Biochemist: The target is a YhbY family RNA-binding protein from Erysipelothrix, possibly one domain of it: MLSNADKKKLRSIAHEEKAIVQIGKNGITDTVLESFENALLAHNLVKINLLKSAPVTTDDVAQVLVDQFSVDVISNVGRVLIVYRYNKEGRIII

The starting nanobody, numbered sequentially along its chain, is: EVQLVESGGGLVQAGGSLRLSCVASGIDIDDNILAWYRQPPGNERDWVATISRSLIKYADSVKGRFTVSRDNAKNTLYLQMNSLEPEDTATYYCWDASYGIWGQGTLVTVSS

The two are predicted to dock like this:
């Protein structure tokens, strides 16, 4: 479980990260989950952007990702969700 | 109107089996990400299993005992629960992650 200090550091790093997954009108699909897992393995810090057309909330998305991929939620503001998963071989080690 | 309705809950002895159903109406579940969650008495809702076209995943606590499946022709999600334990006692909910819709839940009680 990440501390508040760790989360603050990860939010700072996230401003410069380009690993973005978008969720649109079809909600959370197999393609979205595949794109997310690939991004998480490559970068271990991932931004998820929900388009206005998305039928789900960032809370819904966070629940799926925490439950299925064991991620930590770093930020959940507006339509942007930022998550992190520790990986000893990952690019971002906290 | 989009609706998910769970059924099949009840009282069962430890070691027993139950099969839960979740029938969807107003949507086609064919390509959706579907999940089962459970809420034990006095506790938070816990993830149980997820199924999609390409993926099936289980929580560690149920792996090997529970099987999720679906029948797209009947627009129904299933949860087969075997080797039930008292700690499996909970209200079980189905969830359509593609639409963000929850069912109303079905109670499972496992007695020792």
């Amino acid at each position: 479980m990440l501390s508040n200090a760790d989360k603050k550091k990860l939010r700072s790093i996230a401003h410069e990260e380009k690993a973005i997954v978008q969720i649109g009108k079809n909600g959370i699909t197999d393609t979205v989950l595949e794109s997310f897992e690939n991004a998480l393995l490559a970068h271990n810090l991932v931004k998820i952007n929900l388009l206005k057309s998305a039928p789900v909330t960032t809370d819904d998305v966070a629940q799926v990702l925490v439950d299925q991929f064991s991620v930590d939620v770093i930020s959940n503001v507006g339509r942007v969700l930022i998550v992190y998963r520790y990986n000893k071989e990952g690019r971002i080690i906290i | 109107e989009v609706q998910l309705v769970e059924s099949g809950g009840g009282l069962v002895q430890a070691g027993g089996s139950l099969r839960l159903s979740c029938v969807a109406s107003g949507i086609d579940i064919d390509d959706n990400i579907l999940a089962w969650y459970r809420q034990p008495p006095g506790n938070e809702r816990d993830w149980v299993a997820t199924i999609s076209r390409s993926l099936i995943k289980y929580a560690d606590s149920v792996k090997g005992r529970f099987t999720v499946s679906r029948d797209n022709a009947k627009n129904t999600l299933y949860l087969q629960m075997n080797s039930l334990e008292p700690e499996d006692t909970a209200t079980y909910y189905c969830w359509d992650a593609s639409y963000g819709i929850w069912g109303q839940g079905t109670l499972v009680t496992v007695s020792s």

Structural biologist: Every structure and binding outcome here is computed, and nothing has been measured.

Biochemist: What happens with the nanobody's Ser52 to Asn and Ala97 to Pro?

Structural biologist: The mutant comes out behind the starting design in the prediction. Ser52 in CDR2 hydrogen-bonds to the target's Asp30, while Ala97 in CDR3 grazes its Ile28, Val56 and Val64. The mutant has no reliable pose, so neither substitution can be singled out.

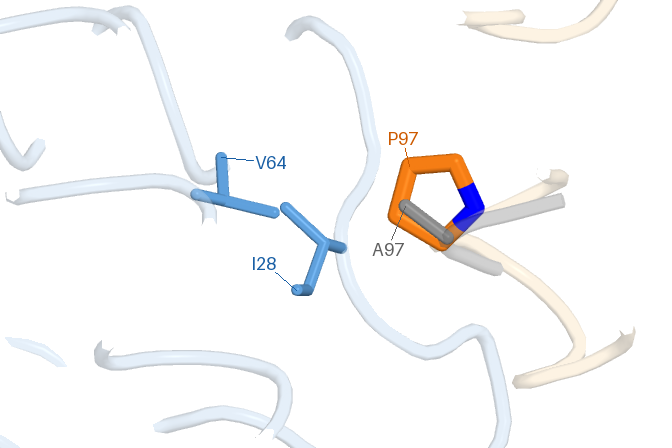
Ala97 to Pro near Ile28 and Val64, with the old side chain gray, the new one orange and target residues blue. Each close-up shows one of several predicted models, with close polar atoms joined by dashes; the discussion ignores those that don't recur across predictions.

Biochemist: And the nanobody's own Asp30 to Ser, in CDR1?

Structural biologist: The prediction is about level, so the incumbent stays. Neither side chain holds a steady target contact. Elsewhere, the nanobody's Lys57 gains packing, while Tyr37 loses some and Ser54 loses a backbone hydrogen bond.

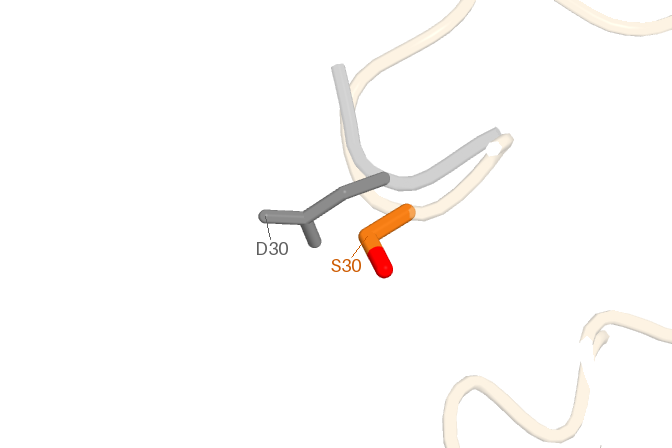
The nanobody's Asp30 to Ser, with no target residue close enough to draw.

Biochemist: What about Ser98 to Leu with Tyr99 to Trp, in CDR3?

Structural biologist: That pair is inferior by the score. Ser98 hydrogen-bonds to the backbone of the target's Ile28, and Tyr99 brushes its Pro55 and Val56. Leucine lacks the hydroxyl and tryptophan adds bulk. Either might matter, but the new pose is uncertain.

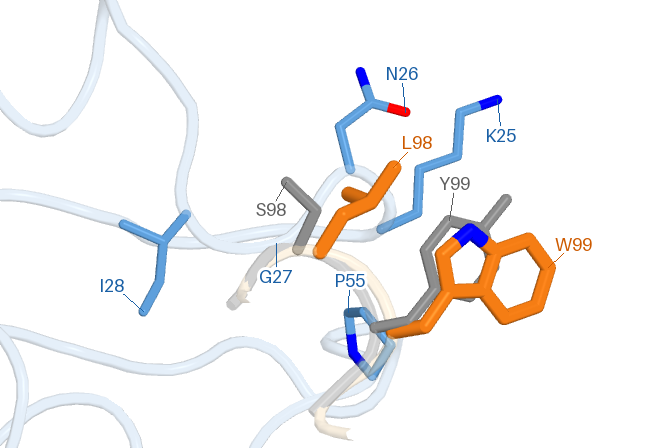
Ser98 to Leu and Tyr99 to Trp, laid onto the earlier pose near the target's Gly27, Ile28 and Pro55.

Biochemist: How does Ser54 to Asp fare in CDR2?

Structural biologist: It is predicted to destabilize the complex. Ser54 makes a backbone hydrogen bond to the target's Asp30. No dependable pose emerges, but repulsion between two neighboring carboxylates is a plausible cause.

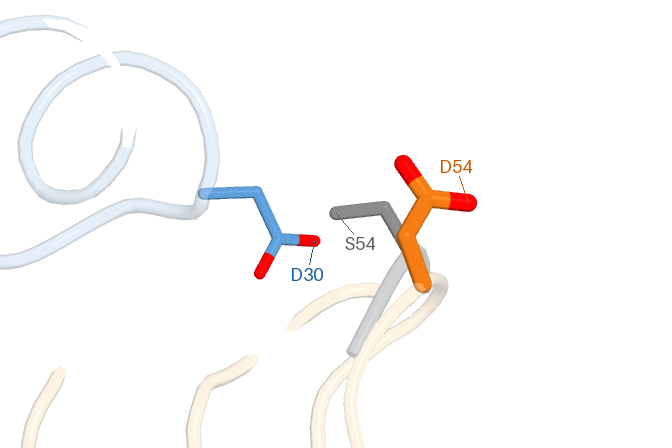
Ser54 to Asp beside the target's Asp30.

Biochemist: Suppose we combine Ile33 to Lys with Ala97 to Val?

Structural biologist: The prediction puts that behind, with no convincing pose. Ile33 in CDR1 packs against the target's Ile28, Thr29, Asp30 and Leu33, a patch Ala97 only borders. Burying lysine's charge there could be costly, though this pair cannot separate the effects.

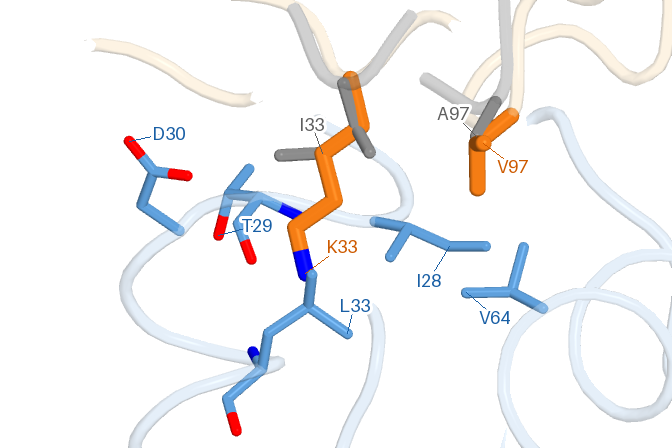
Ile33 to Lys and Ala97 to Val, laid onto the earlier pose near the target's Ile28, Leu33 and Val64.

Biochemist: What does Ser54 to Asp do alongside Leu55 to Ile?

Structural biologist: By the score it is inferior, and its placement is unresolved. Leu55 in CDR2 hardly reaches the target's Gln68. Isoleucine fails to rescue the aspartate, which may again be repelled by the target's Asp30.

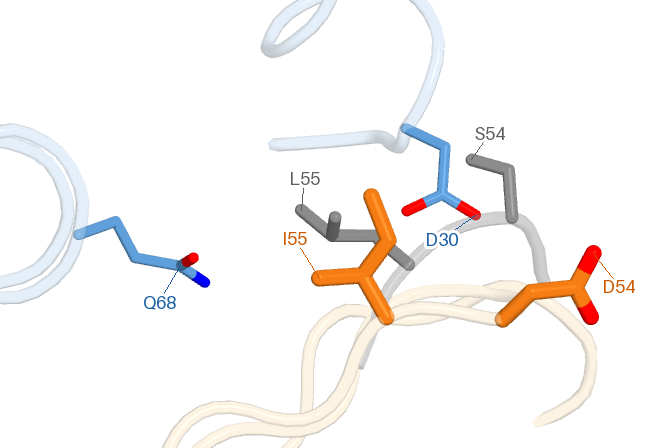
Ser54 to Asp and Leu55 to Ile near the target's Asp30 and Gln68.

Biochemist: And Ile33 to Leu with Ser52 to Phe?

Structural biologist: A less stable complex is predicted, without a trustworthy pose. Leucine reshapes the side chain resting on the target's Ile28 and Leu33, while phenylalanine cannot keep serine's hydrogen bond to its Asp30. Either could be responsible.

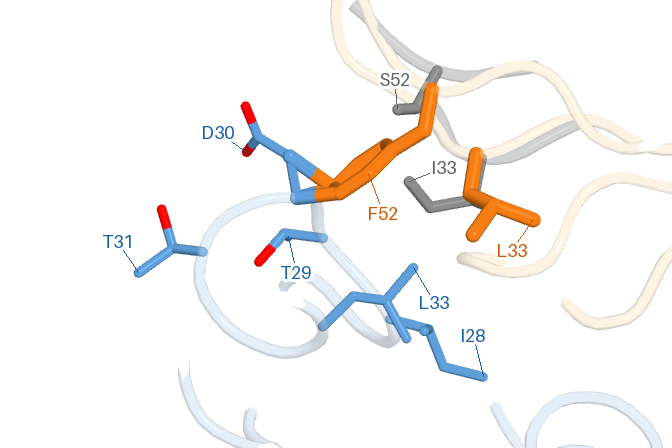
Ile33 to Leu and Ser52 to Phe near the target's Ile28, Asp30 and Leu33.

Biochemist: How about Thr50 to Ser with Ala97 to Phe?

Structural biologist: This mutant falls behind in the prediction. Thr50 in CDR2 packs against the target's Gln68, and serine has one methyl less to offer. Phenylalanine may crowd the target's Ile28 and Val64, but without a firm pose both explanations are tentative.

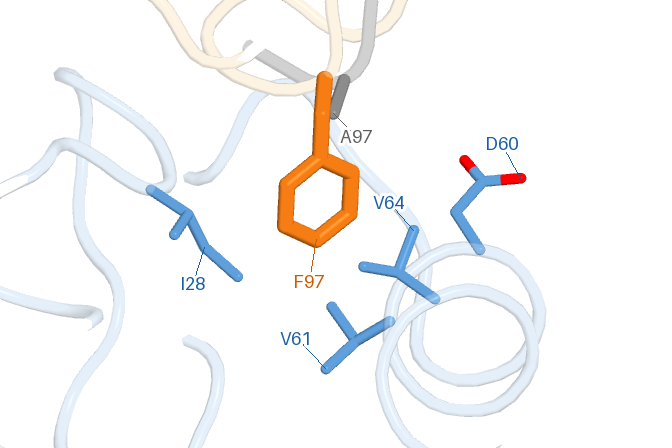
Ala97 to Phe near the target's Ile28, Asp60, Val61 and Val64.

Biochemist: What comes of Ser98 to Thr with Tyr99 to Phe?

Structural biologist: It comes out ahead in the prediction and becomes the incumbent. Thr98 keeps the hydrogen bond to the target's Ile28 backbone, adds a backbone-to-backbone one, and packs against Gly27 and Ile28. Phe99 now rests on the target's Pro55, and Ser54 bonds to its Asp30 through the side chain instead of the backbone. An added methyl and a less polar ring may both suit these loops, so the credit stays with the pair.

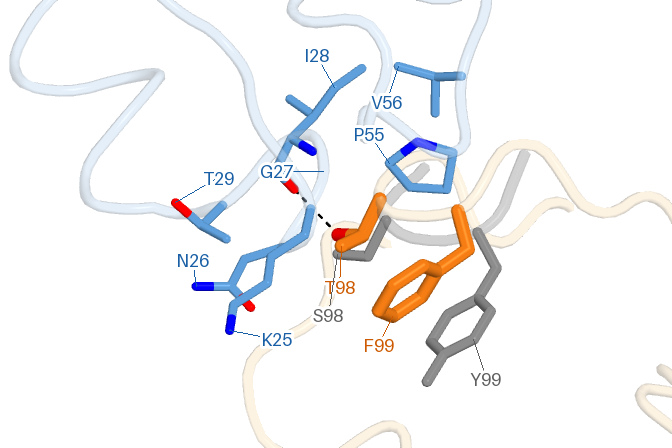
Ser98 to Thr and Tyr99 to Phe near the target's Gly27, Ile28 and Pro55.

Biochemist: On that background, what about Ser54 to Pro and Ala97 to Pro?

Structural biologist: They are predicted to destabilize the complex greatly, and no clear pose remains. Proline removes the hydroxyl bonding to the target's Asp30. It also constrains the backbone, which could distort either nanobody loop.

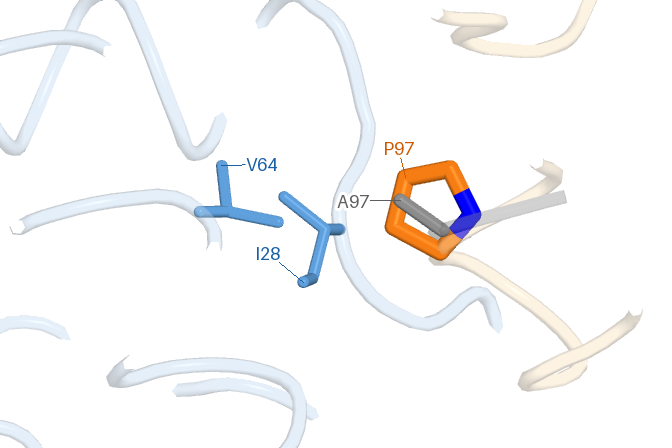
Ala97 to Pro near the target's Ile28 and Val64.

Biochemist: And Ile33 to Tyr with Ala97 to Tyr?

Structural biologist: That mutant is far inferior by the score. Both original side chains face the target's Ile28, where two large rings may not fit. The pose is too uncertain to confirm crowding.

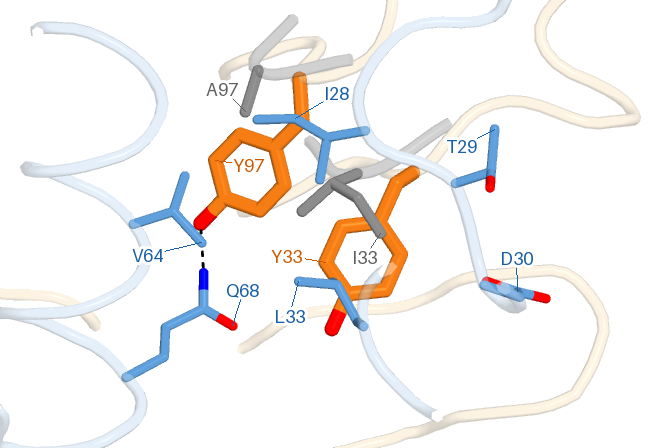
Ile33 to Tyr and Ala97 to Tyr near the target's Ile28, Leu33 and Val64.

Biochemist: What does Thr98 to Asn do alone?

Structural biologist: It lands far behind in the prediction, with no settled pose. Threonine both packs and hydrogen-bonds at the target's Ile28. Asparagine can hydrogen-bond too, but its longer, more polar side chain probably cannot reproduce that fit.

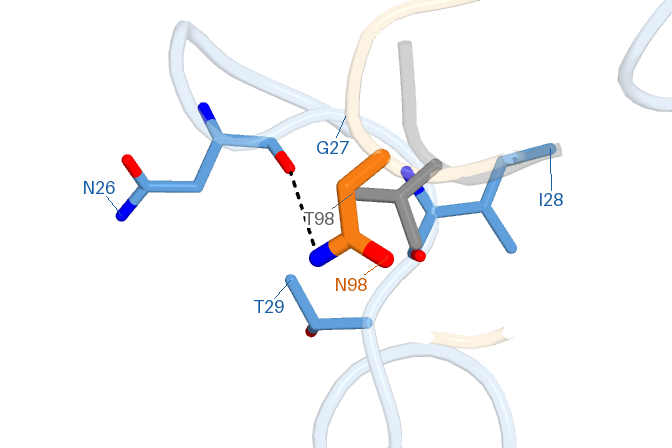
Thr98 to Asn beside the target's Gly27, Ile28 and Thr29.

Biochemist: How do Thr50 to Leu and Gly100 to Phe fare?

Structural biologist: The predicted destabilization is large, and the pose is unreliable. The incumbent's Thr50 packs against and hydrogen-bonds to the target's Gln68, and leucine lacks that hydroxyl. Gly100 in CDR3 skims the target's Val56 and Asp60, where a ring might clash.

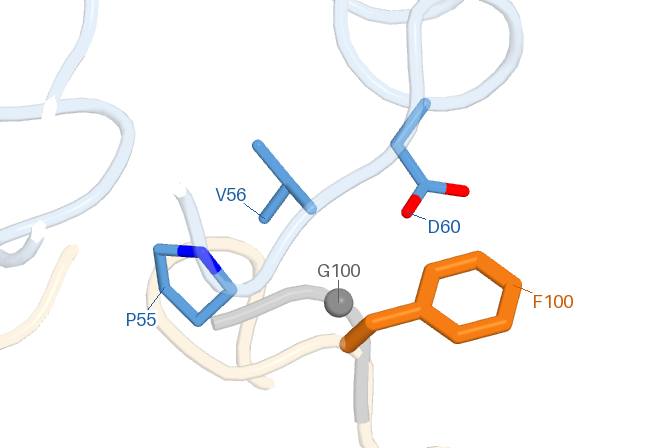
Gly100 to Phe near the target's Pro55, Val56 and Asp60.

Biochemist: What about Ala97 to Val by itself?

Structural biologist: It comes out far ahead in the prediction and is the new incumbent. Valine packs against the target's Ile28, which alanine only grazed, and framework Trp47 gains packing on its Gln68. A small branched side chain apparently fills a hydrophobic gap. That points to Lys33 as the trouble in the earlier pairing, although the background has since changed.

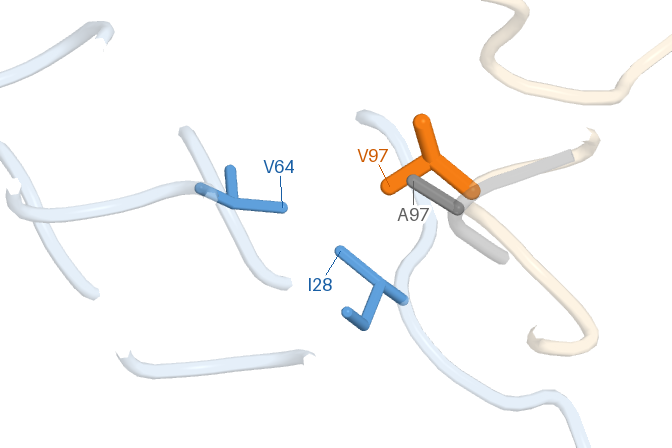
Ala97 to Val near the target's Ile28 and Val64.

Biochemist: And Phe99 to Ser?

Structural biologist: Serine is inferior by the score. The ring lies against the target's Pro55, whereas serine scarcely reaches Pro55 or Val56. Losing that nonpolar surface is the likely cost.

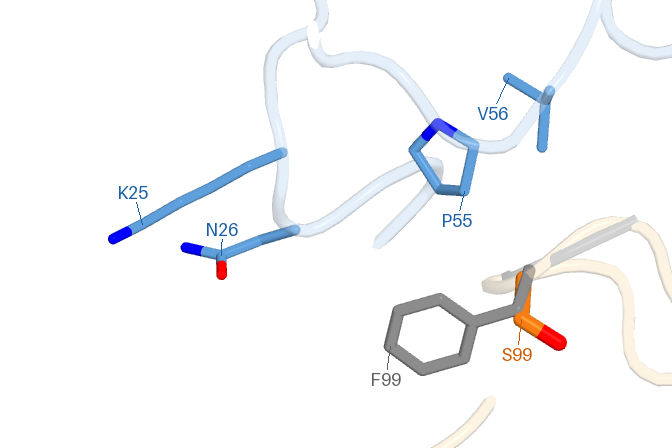
Phe99 to Ser near the target's Pro55 and Val56.

Biochemist: What happens with Gly100 to Asn?

Structural biologist: It is predicted to destabilize the complex. Yet asparagine packs against and hydrogen-bonds to the target's Asp60, which glycine only skimmed, so the contacts don't explain it. Perhaps the loop needs glycine's backbone freedom.

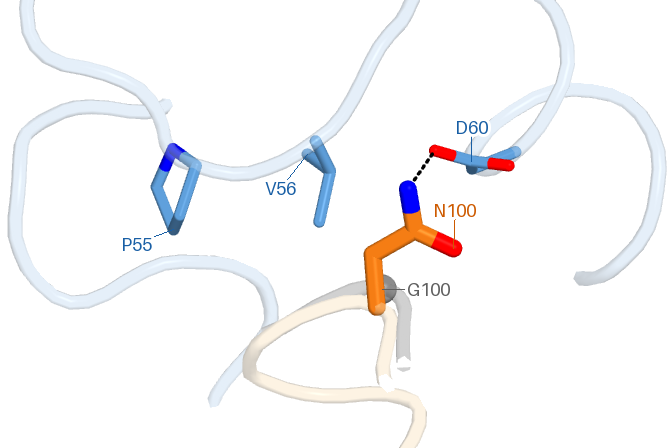
Gly100 to Asn near the target's Pro55, Val56 and Asp60.

Biochemist: How about Asn32 to His with Ile33 to Val, in CDR1?

Structural biologist: The pair is predicted to stabilize the complex and becomes the incumbent. Neither residue at 32 contacts the target steadily. Val33 keeps isoleucine's packing on the target's Thr29 and Leu33 but gives up Ile28. The contacts leave the gain unexplained, and neither substitution is isolated.

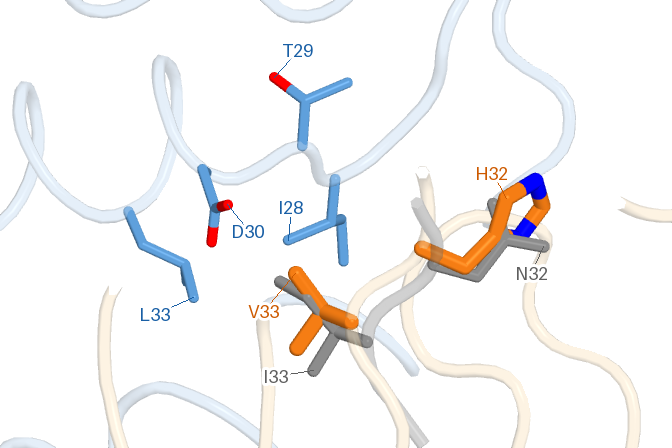
Asn32 to His and Ile33 to Val near the target's Ile28, Thr29 and Leu33.

Biochemist: And Ser54 to Thr with Thr98 to Val?

Structural biologist: That comes out behind in the prediction. Thr54 keeps the hydrogen bond to the target's Asp30, and both it and Val33 gain packing there. Val98 retains the backbone pairing and packing with the target's Ile28 and trades Gly27 for Thr29, but loses the side-chain hydrogen bond. That loss may outweigh the new packing, though Thr54 could contribute.

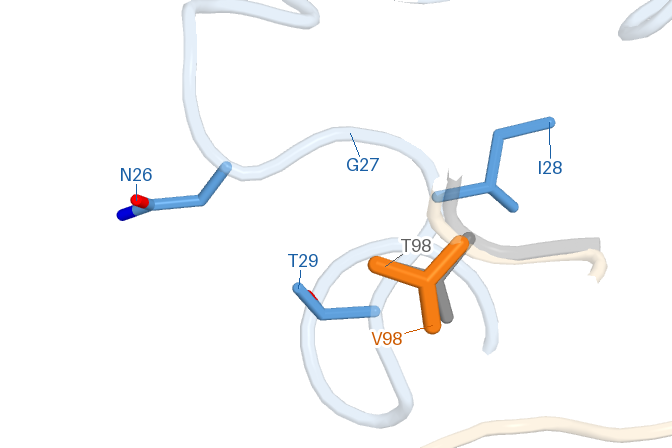
Thr98 to Val beside the target's Gly27, Ile28 and Thr29.

Biochemist: Which design is best overall?

Structural biologist: The one carrying His32, Val33, Val97, Thr98 and Phe99 is far superior to the start by the score, with a confidently predicted interface: EVQLVESGGGLVQAGGSLRLSCVASGIDIDDHVLAWYRQPPGNERDWVATISRSLIKYADSVKGRFTVSRDNAKNTLYLQMNSLEPEDTATYYCWDVTFGIWGQGTLVTVSS

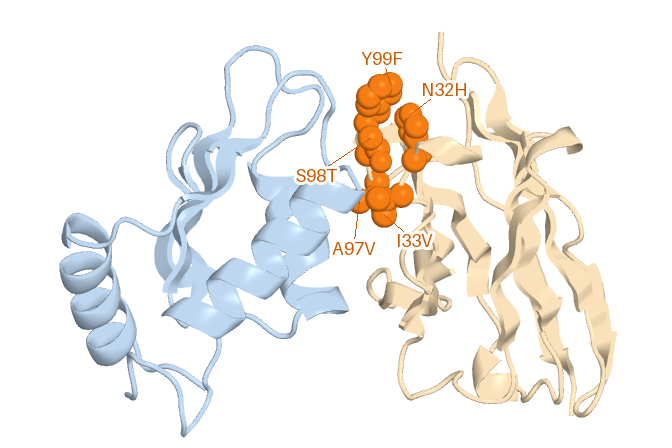
The final complex, with the target pale blue, the nanobody pale orange and side chains that differ from the start as orange spheres.

Biochemist: So what does this target want from a binder?

Structural biologist: The predictions favor compact aliphatic side chains at nanobody positions 97 and 33, against the target's Ile28 and Leu33 respectively. They favor threonine at 98, for packing and hydrogen bonding at Ile28, a nonpolar ring at 99 against Pro55, and glycine at 100.

The target's Asp30 is held by the nanobody's Ser52, Ser54 and Arg53 backbone, and its Gln68 by Thr50 and Lys57, so hydrogen-bond donors appear to suit both. The nanobody's Tyr37, Trp47 and Trp95, never varied, cover the target helix from Asp60 to Gln68.

The predictions disfavor aspartate at 54, asparagine at 98 or 100, and serine at 99. Prolines at 54 or 97, rings at 33, 52, 97 or 100, and lysine at 33 also look unfavorable, though that evidence comes only from paired substitutions.